User: The target is an acyl-CoA thioester hydrolase, with this sequence: MFEHATKIRVRYGETDQMGYMYYGNYAEFYEVGRVEMLRSLGLTYSGMEESGIKMPVLELHCKYLKPALYDEEITVNVIMDKMPGIRIHFRYELFNEKQELINTGETLLVFINMKTNRPCLPSQEFLDKLKPFFE

The starting design is a 75-residue minibinder: MPNLTPEERAELVRLAAMAEAADPEQSAEMIRLAGELAERLGDRMFVNVRVEDGVAVVTEVDRELEEQVREELRQ

Structure prediction before any mutation:
């Protein structure tokens, strides 16, 4: 299992008139979290795309427990429970400053070869960097 | 890439939360608004908004990508 936490402050433009983060912005927080998780291993979306592989979202699940508030610092915990194949799965747990669980989510993504536009495996480098967490 | 815009997703979830807390008239209005949003998304996307145990749950699936993956990996 591999976990990575990122902290994101809720900005004014991300909130409605009640000061609650727009529900649509949670998926963006998920993306920041998984990007930072991969970056912690030296992997980047830009590097993967330069090598000819993209990773679009196939499915998104989002469960809204409590609102995130303007100017709060939200901890985005990203979890990988299993080694990726052609698909990669992330779980998300979001905590407010009081350490309350406010949101959970999941994304299923698929690796796509940009030249053929077909599903593929991630690079061997990608797999090798993740392998130690799933042995 | 989210399949819905942030504003579209916020609207769906807000409507679901309101339906959970609402009287019958407000719930009917929410279902109507959710239906109008779903029509705007067309056939490309599957979107489900529901309330489970007092909390809003949203599921999104890219139908075109799902079909592509299923066909390429068919056993």
């Amino acid at each position: 299992m591999f976990e990575h936490a990122t902290k994101i402050r809720v900005r004014y433009g991300e909130t409605d008139q009640m000061g609650y983060m727009y529900y649509g912005n949670y998926a963006e927080f998920y993306e920041v979290g998984r990007v930072e998780m991969l970056r912690s291993l030296g992997l980047t979306y830009s590097g993967m795309e330069e090598s000819g592989i993209k990773m679009p979202v196939l499915e998104l699940h989002c469960k809204y427990l409590k609102p995130a508030l303007y100017d709060e610092e939200i901890t985005v915990n990203v979890i990988m429970d299993k080694m990726p194949g052609i698909r990669i799965h992330f779980r998300y747990e979001l905590f407010n400053e009081k350490q309350e669980l406010i949101n959970t989510g999941e994304t299923l993504l698929v690796f796509i070869n940009m030249k053929t536009n077909r599903p593929c495996l991630p690079s061997q480098e990608f797999l090798d960097k993740l392998k130690p967490f799933f042995e | 890439m989210p399949n819905l815009t942030p504003e579209e997703r916020a609207e769906l979830v807000r409507l679901a939360a309101m339906a959970e807390a609402a009287d019958p008239e407000q719930s009917a209005e929410m279902i109507r608004l959710a239906g109008e949003l779903a029509e705007r998304l067309g056939d490309r996307m599957f979107v489900n908004v529901r309330v489970e145990d007092g909390v809003a749950v949203v599921t999104e699936v890219d139908r075109e990508l799902e079909e592509q993956v299923r066909e390429e990996l068919r056993q």

Where does it sit?

Model: Its second strand pairs with the target strand running from Leu58 to Tyr64. Its first helix lies near target Tyr23, and its third covers target Pro56, Leu58, Val110 and Pro119. All structures and outcomes here are computed predictions, untested by experiment.

User: The first step mutates the binder with p.Val13Ala, p.Ala17Glu, p.Ala21Ser and p.Glu67Arg. What happens?

Model: Of the original residues, only Val13, in the first helix, has steady contacts, with target Tyr23 and Tyr64. Predicted affinity increases greatly, making this variant the incumbent, the design that further mutations build on. Ala13 keeps only target Tyr23, which binder Ala16, Glu17 and Glu20 now also reach, while binder Arg9 leaves it. A smaller residue 13 may let the helix settle around that ring, but no mutation is isolated.

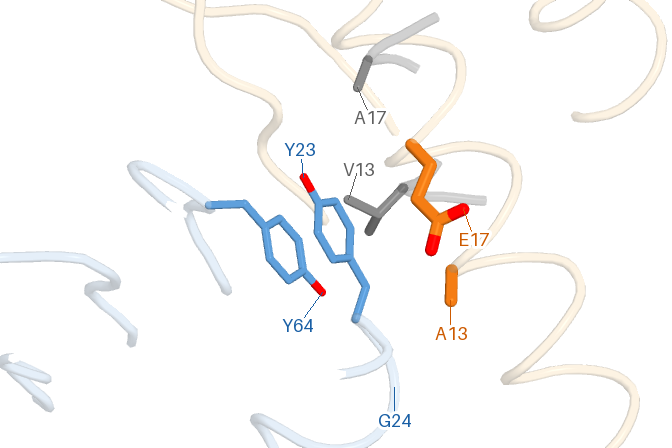
Mutations p.Val13Ala and p.Ala17Glu, with old side chains gray, new ones orange, and target Tyr23, Gly24 and Tyr64 blue. Here and below, any dashes link polar atoms that lie close in one sampled model; the discussion ignores those that don't recur across predictions.

User: What about p.Glu17His with p.Glu60Arg?

Model: Binder Glu17 rests on target Tyr23, and Glu60, in the pairing strand, meets target Leu60. The variant is a far poorer predicted binder. His17 hydrogen-bonds to target Asp16 and Arg60 keeps the strand contacts, but binder residues 13, 17 and 20 stop packing against target Tyr23, which may explain the drop.

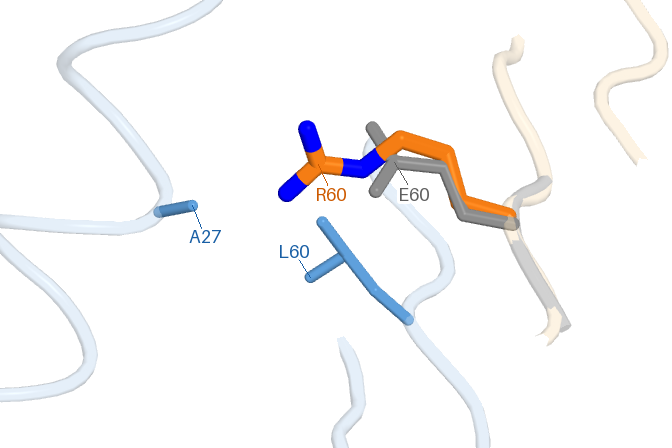
Mutation p.Glu60Arg beside target Ala27 and Leu60.

User: And p.Glu17Ala with p.Glu72Tyr?

Model: Glu17 touches target Tyr23, while Glu72, in the third helix, forms a salt bridge with target Arg118 and contacts Pro119. This pair scores far below the incumbent. No reliable placement emerges, so new contacts cannot be read. Since the starting design accommodates Ala17, the bulky tyrosine is the likelier cause.

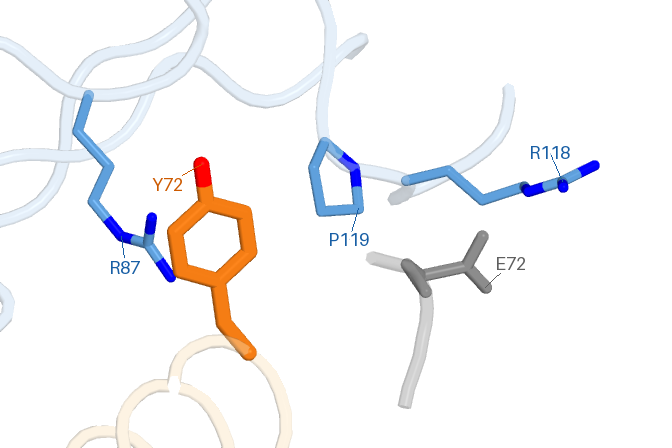
Mutation p.Glu72Tyr, overlaid on the incumbent's pose, near target Arg87, Arg118 and Pro119.

User: How do p.Glu20Ala and p.Glu60Leu fare?

Model: Glu20, in the first helix, hydrogen-bonds to target Tyr23, and Glu60 lies against target Leu60. The modelled interface improves, and both mutations are carried forward. Ala20 still touches the tyrosine without that bond, and binder Leu60 retains the backbone pairing. Leucine plausibly suits its nonpolar neighbour better than a carboxylate does, though either mutation could be responsible.

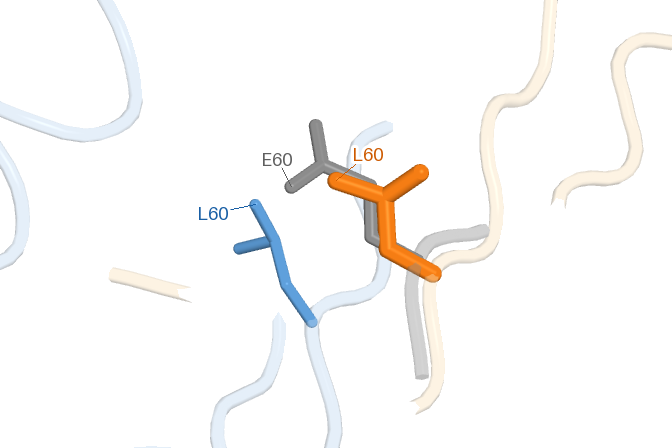
Mutation p.Glu60Leu opposite target Leu60.

User: What comes of p.Ala56Val with p.Leu60Tyr?

Model: These strand residues make backbone hydrogen bonds to target Tyr64 and Leu60, respectively. Predicted affinity decreases. Both bonds survive, and Val56 adds packing against target Tyr23 and Tyr64, but binder Ala16 loses the latter. Larger strand residues may crowd the first helix.

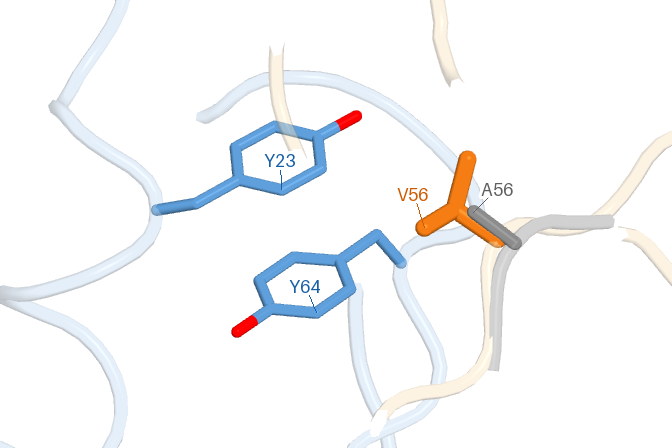
Mutation p.Ala56Val with target Tyr23 and Tyr64.

User: And p.Leu60Pro alone?

Model: Binder Leu60 both packs against target Leu60 and pairs with its backbone. The mutation is expected to reduce affinity sharply, and the complex cannot be modelled with confidence. Proline lacks an amide hydrogen and restricts the backbone, so it probably disrupts the strand pairing.

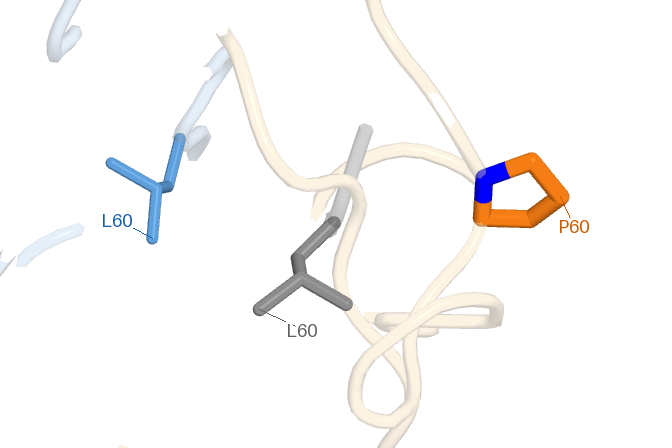
Mutation p.Leu60Pro, superimposed on the incumbent's pose, beside target Leu60.

User: What do p.Ala20Val and p.Glu72Asp do?

Model: Ala20 contacts target Tyr23, and Glu72 contacts target Arg118 and Pro119. The modelled interface deteriorates. Asp72 keeps the salt bridge, and binder Arg9 gains one with target Glu28, yet binder residues 17 and 20 both leave target Tyr23. Branched valine may fit poorly there, although the shorter acid also loses packing against target Arg118.

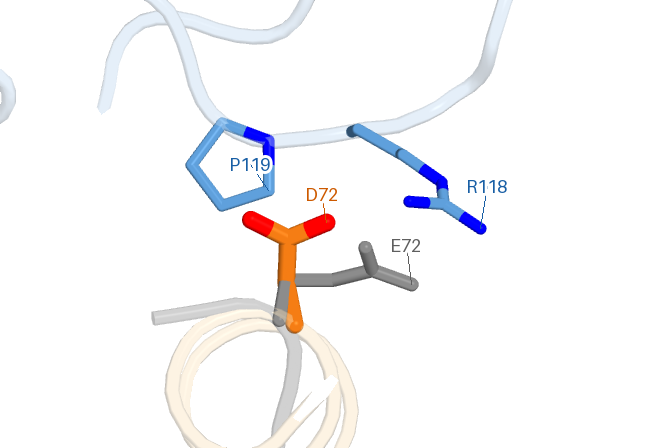
Mutation p.Glu72Asp next to target Arg118 and Pro119.

User: Suppose the step is p.Glu17Phe with p.Thr59Asn?

Model: Glu17 lies on target Tyr23, and Thr59, in the strand, hydrogen-bonds to target His61. The result is a poorer predicted binder. Asn59 preserves its contacts, whereas Phe17 moves to target Pro67 and binder Ala16 loses target Tyr23. That suggests a disturbed first helix.

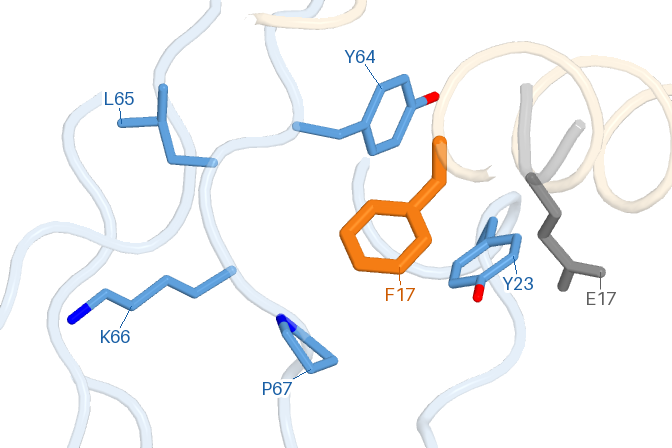
Mutation p.Glu17Phe among target Tyr23, Tyr64 and Pro67.

User: How about p.Met1Lys and p.Leu65Val?

Model: The binder's terminal Met1 touches target Ala27 and Leu60, and its Leu65, in the third helix, covers target Pro56 and Leu58. The variant scores below the incumbent. Lys1 only grazes target Glu31 and Arg34, while Val65 keeps both partners and adds target Val110. Binder Glu72 stops packing against target Arg118, so the shorter valine may shift that helix.

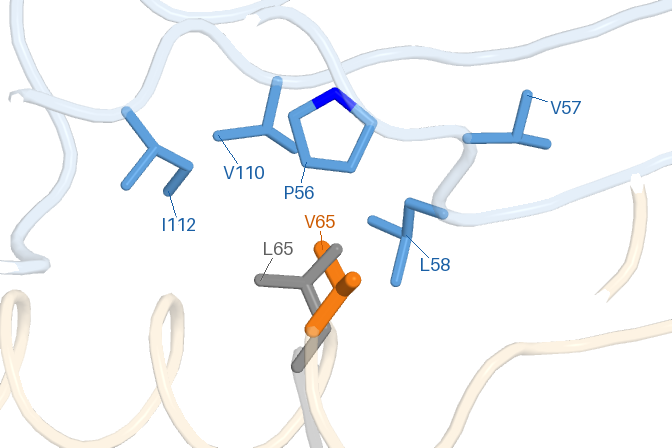
Mutation p.Leu65Val facing target Pro56, Leu58 and Val110.

User: What follows from p.Val55Leu, p.Leu60Met, p.Asp62His and p.Val69Gly?

Model: In the strand, Val55 touches target Lys63 and Leu65, while binder Leu60 and Asp62 pair with target Leu60 and Leu58. Val69, in the third helix, meets target Val110. Predicted affinity decreases steeply, with no dependable bound arrangement. Glycine could remove packing and destabilize the helix, but the four effects cannot be separated.

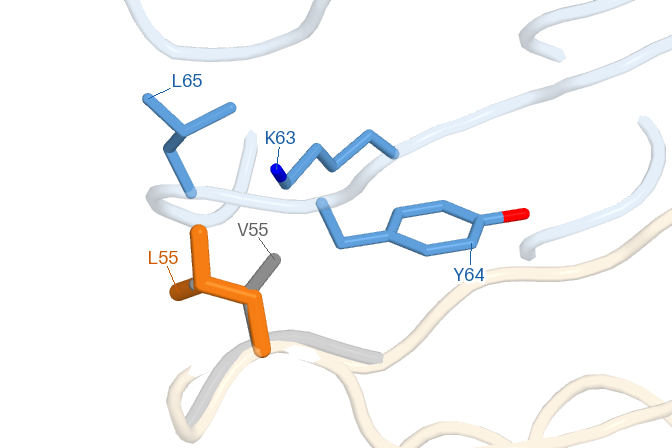
Mutation p.Val55Leu alongside target Lys63, Tyr64 and Leu65.

User: And p.Met1Asn with p.Leu60Thr?

Model: Both old residues contact target Leu60, and Met1 also reaches target Ala27. Predicted affinity is essentially unchanged, so the incumbent stays. Asn1 has no steady partner, and Thr60 keeps only the backbone bond. Threonine favors strands, and the pairing seems to matter more here than leucine's packing.

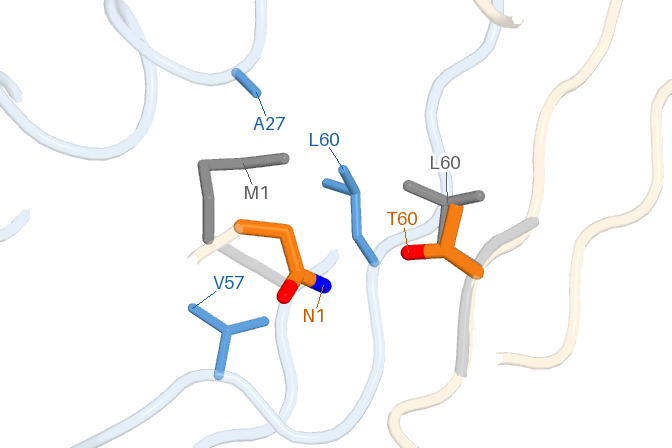
Mutations p.Leu60Thr and p.Met1Asn with target Ala27, Val57 and Leu60.

User: What does p.Val61Ala do by itself?

Model: Val61, in the strand, leans on target Glu59. The variant scores about level with the incumbent and is not retained. Ala61 merely brushes target Leu58 and Glu59, suggesting that valine's contact with the acid contributes little.

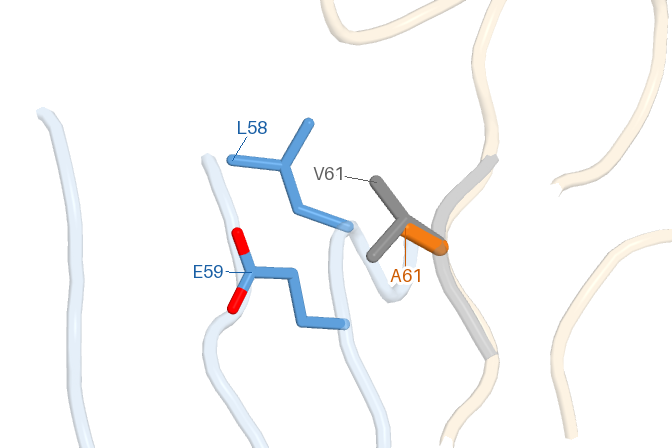
Mutation p.Val61Ala near target Leu58 and Glu59.

User: And p.Leu12Ile?

Model: Leu12, in the first helix, has no steady target contact. The mutation is expected to enhance affinity and joins the incumbent. Ile12 has no steady contact either, so direct packing does not explain the gain. Binder Glu17 gains a hydrogen bond to the backbone of target Tyr23 while binder Met1 leaves target Leu60, perhaps reflecting a subtly repositioned helix.

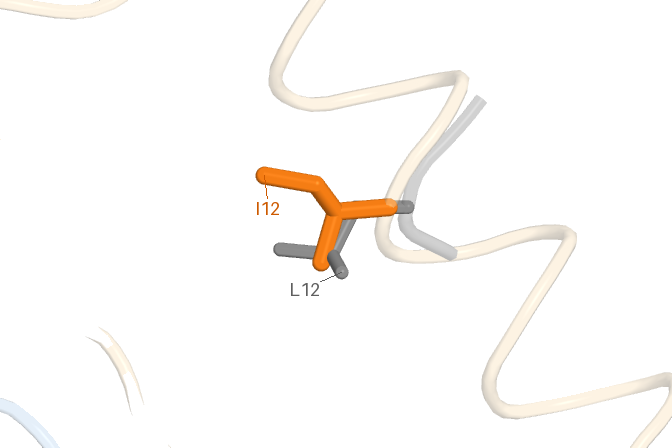
Mutation p.Leu12Ile, with no target residue near enough to draw.

User: What happens with p.Glu17Lys and p.Glu72Ala?

Model: Glu17 holds that bond to target Tyr23, and Glu72 rests against target Arg118 and Pro119. This is a better predicted binder and becomes the incumbent. Lys17 stays on the tyrosine and forms a salt bridge with target Asp16. Ala72 keeps target Pro119 and bonds to target Arg118 through its own backbone. The new charge pair is a plausible cause, though it is not isolated.

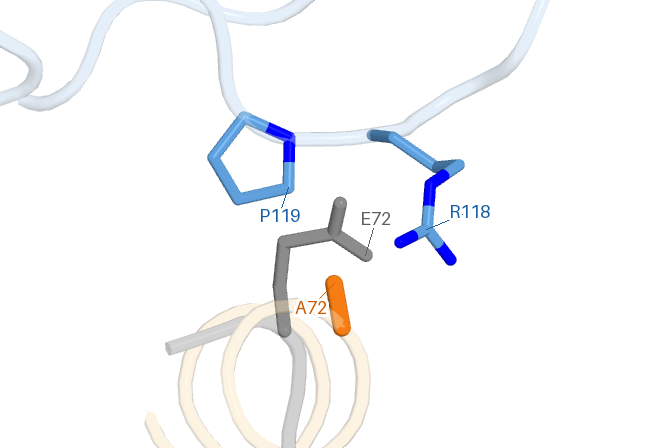
Mutation p.Glu72Ala beside target Arg118 and Pro119.

User: How does a step with p.Val58Ala, p.Leu60Phe, p.Val61Arg and p.Leu65Lys turn out?

Model: The three strand residues touch target Tyr64, Leu60 and Glu59, respectively, and binder Leu65 covers target Pro56, Leu58 and Val110. The modelled interface deteriorates severely. Arg61 gains a salt bridge with target Glu59, but Ala58 loses target Tyr64 and Lys65 loses target Val110. Lost packing and a charge on a nonpolar patch probably outweigh the bridge.

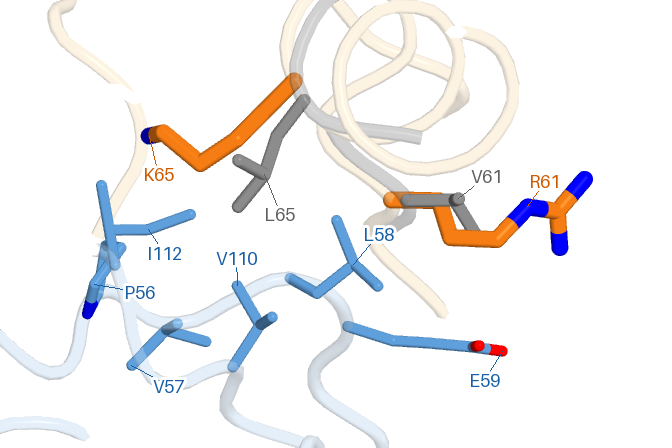
Mutations p.Leu65Lys and p.Val61Arg with target Pro56, Leu58, Glu59 and Val110.

User: What about p.Pro2Glu with p.Ala72Gly?

Model: Pro2, in the opening loop, touches target Leu60, and Ala72 meets target Arg118 and Pro119. Predicted affinity holds about steady, and the incumbent remains. Glu2 finds no lasting partner and Gly72 only skims the target, so neither old side chain appears essential.

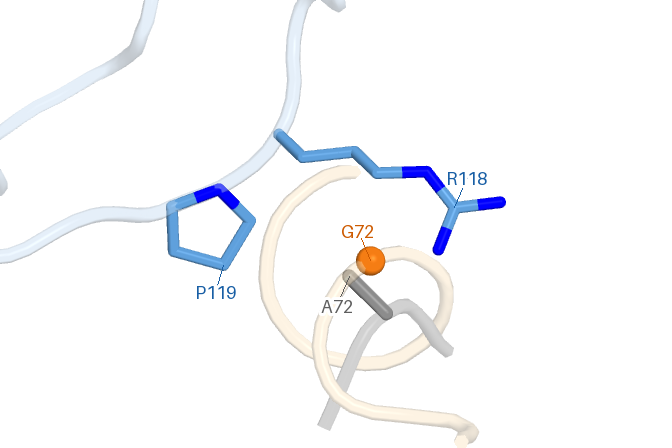
Mutation p.Ala72Gly by target Arg118 and Pro119.

User: And p.Val61Ala together with p.Asp62Gln?

Model: Val61 contacts target Glu59, while Asp62 packs and pairs with target Leu58. The combination scores far below the incumbent. Gln62 keeps the pairing and bonds to the backbone of target Val57, but loses the packing, and binder Glu66 comes near the like-charged target Glu59. Because p.Val61Ala alone is neutral in an earlier incumbent, p.Asp62Gln is the likely cause.

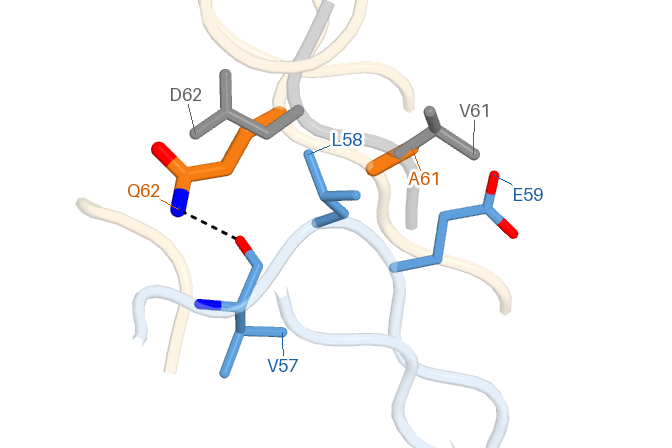
Mutations p.Asp62Gln and p.Val61Ala along target Val57, Leu58 and Glu59.

User: What is the effect of p.Ala16Met?

Model: Ala16, in the first helix, nestles against target Tyr23 and Tyr64. The mutation is expected to reduce affinity. Met16 makes only glancing contact with target Leu60 and Tyr64, while binder Ala19 and Ala20 move onto the latter. The space seems too tight for methionine, displacing the helix.

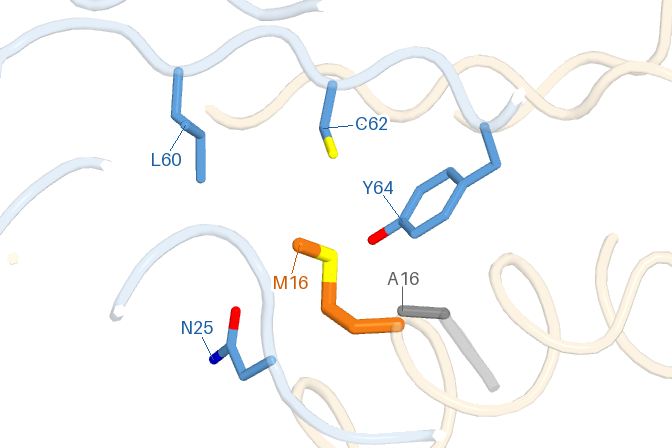
Mutation p.Ala16Met, with the old binder overlaid on the new pose, near target Asn25, Leu60, Cys62 and Tyr64.

User: How do p.Lys17Leu, p.Val61Met, p.Asp62Ala and p.Gln75Tyr compare?

Model: Lys17 engages target Asp16 and Tyr23, Val61 and Asp62 lie on target Glu59 and Leu58, and terminal Gln75 grazes target Arg118. The variant is a much poorer predicted binder. Leu17 and Tyr75 lack steady contacts, Met61 keeps its partner, and Ala62 retains only backbone pairing. Losing the salt bridge and the aspartate may both contribute.

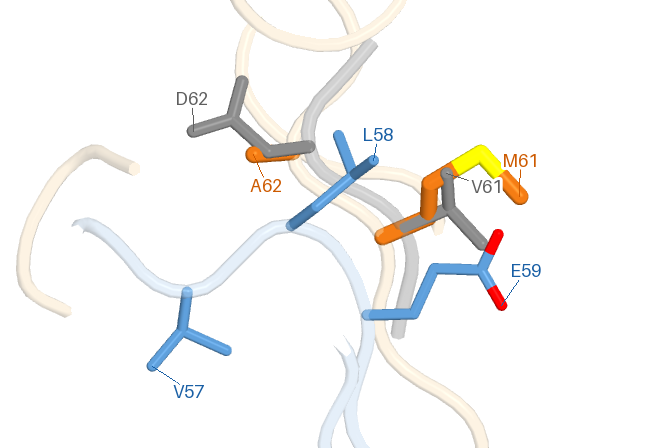
Mutations p.Asp62Ala and p.Val61Met opposite target Val57, Leu58 and Glu59.

User: Which design is best overall?

Model: The incumbent from the p.Glu17Lys and p.Glu72Ala step, a far better predicted binder than the start: MPNLTPEERAEIARLAKMAASADPEQSAEMIRLAGELAERLGDRMFVNVRVEDGVAVVTLVDRELERQVREALRQ

Its confidently modelled complex carries p.Leu12Ile, p.Val13Ala, p.Ala17Lys, p.Glu20Ala, p.Ala21Ser, p.Glu60Leu, p.Glu67Arg and p.Glu72Ala.

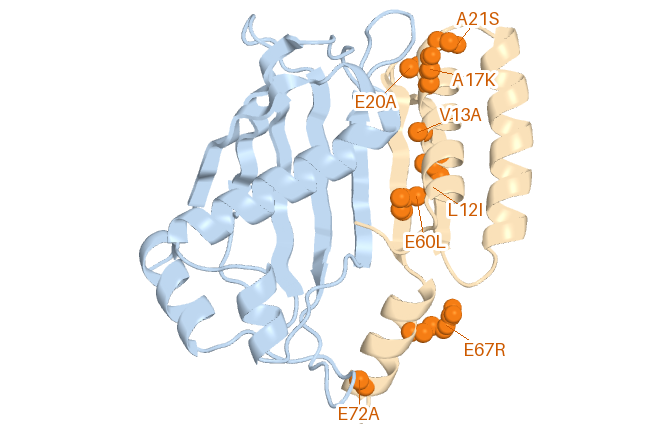
The final complex, with the target pale blue, the binder pale orange and side chains that differ from the start as orange spheres.

User: What does this target want from a binder?

Model: The predictions favor a strand whose residues 56, 58, 60 and 62 pair with the target's backbone, flanked by two closely packed helices. On that strand they favor leucine or threonine at 60 and keeping Val58 and Asp62, while 61 tolerates alanine.

Around target Tyr23, they favor small side chains at binder positions 13, 16 and 20, with lysine at 17 reaching target Asp16 and isoleucine at 12 apparently helping indirectly. In the third helix, they favor keeping nonpolar Leu65 and Val69 over the patch around target Val110, while binder position 72 can be small.

They disfavor proline at binder position 60 and methionine's bulk at 16. Less certainly, since these mutations come in combinations, they also disfavor replacing Asp62, aromatics at 60 or 72, charge at 65 and glycine at 69.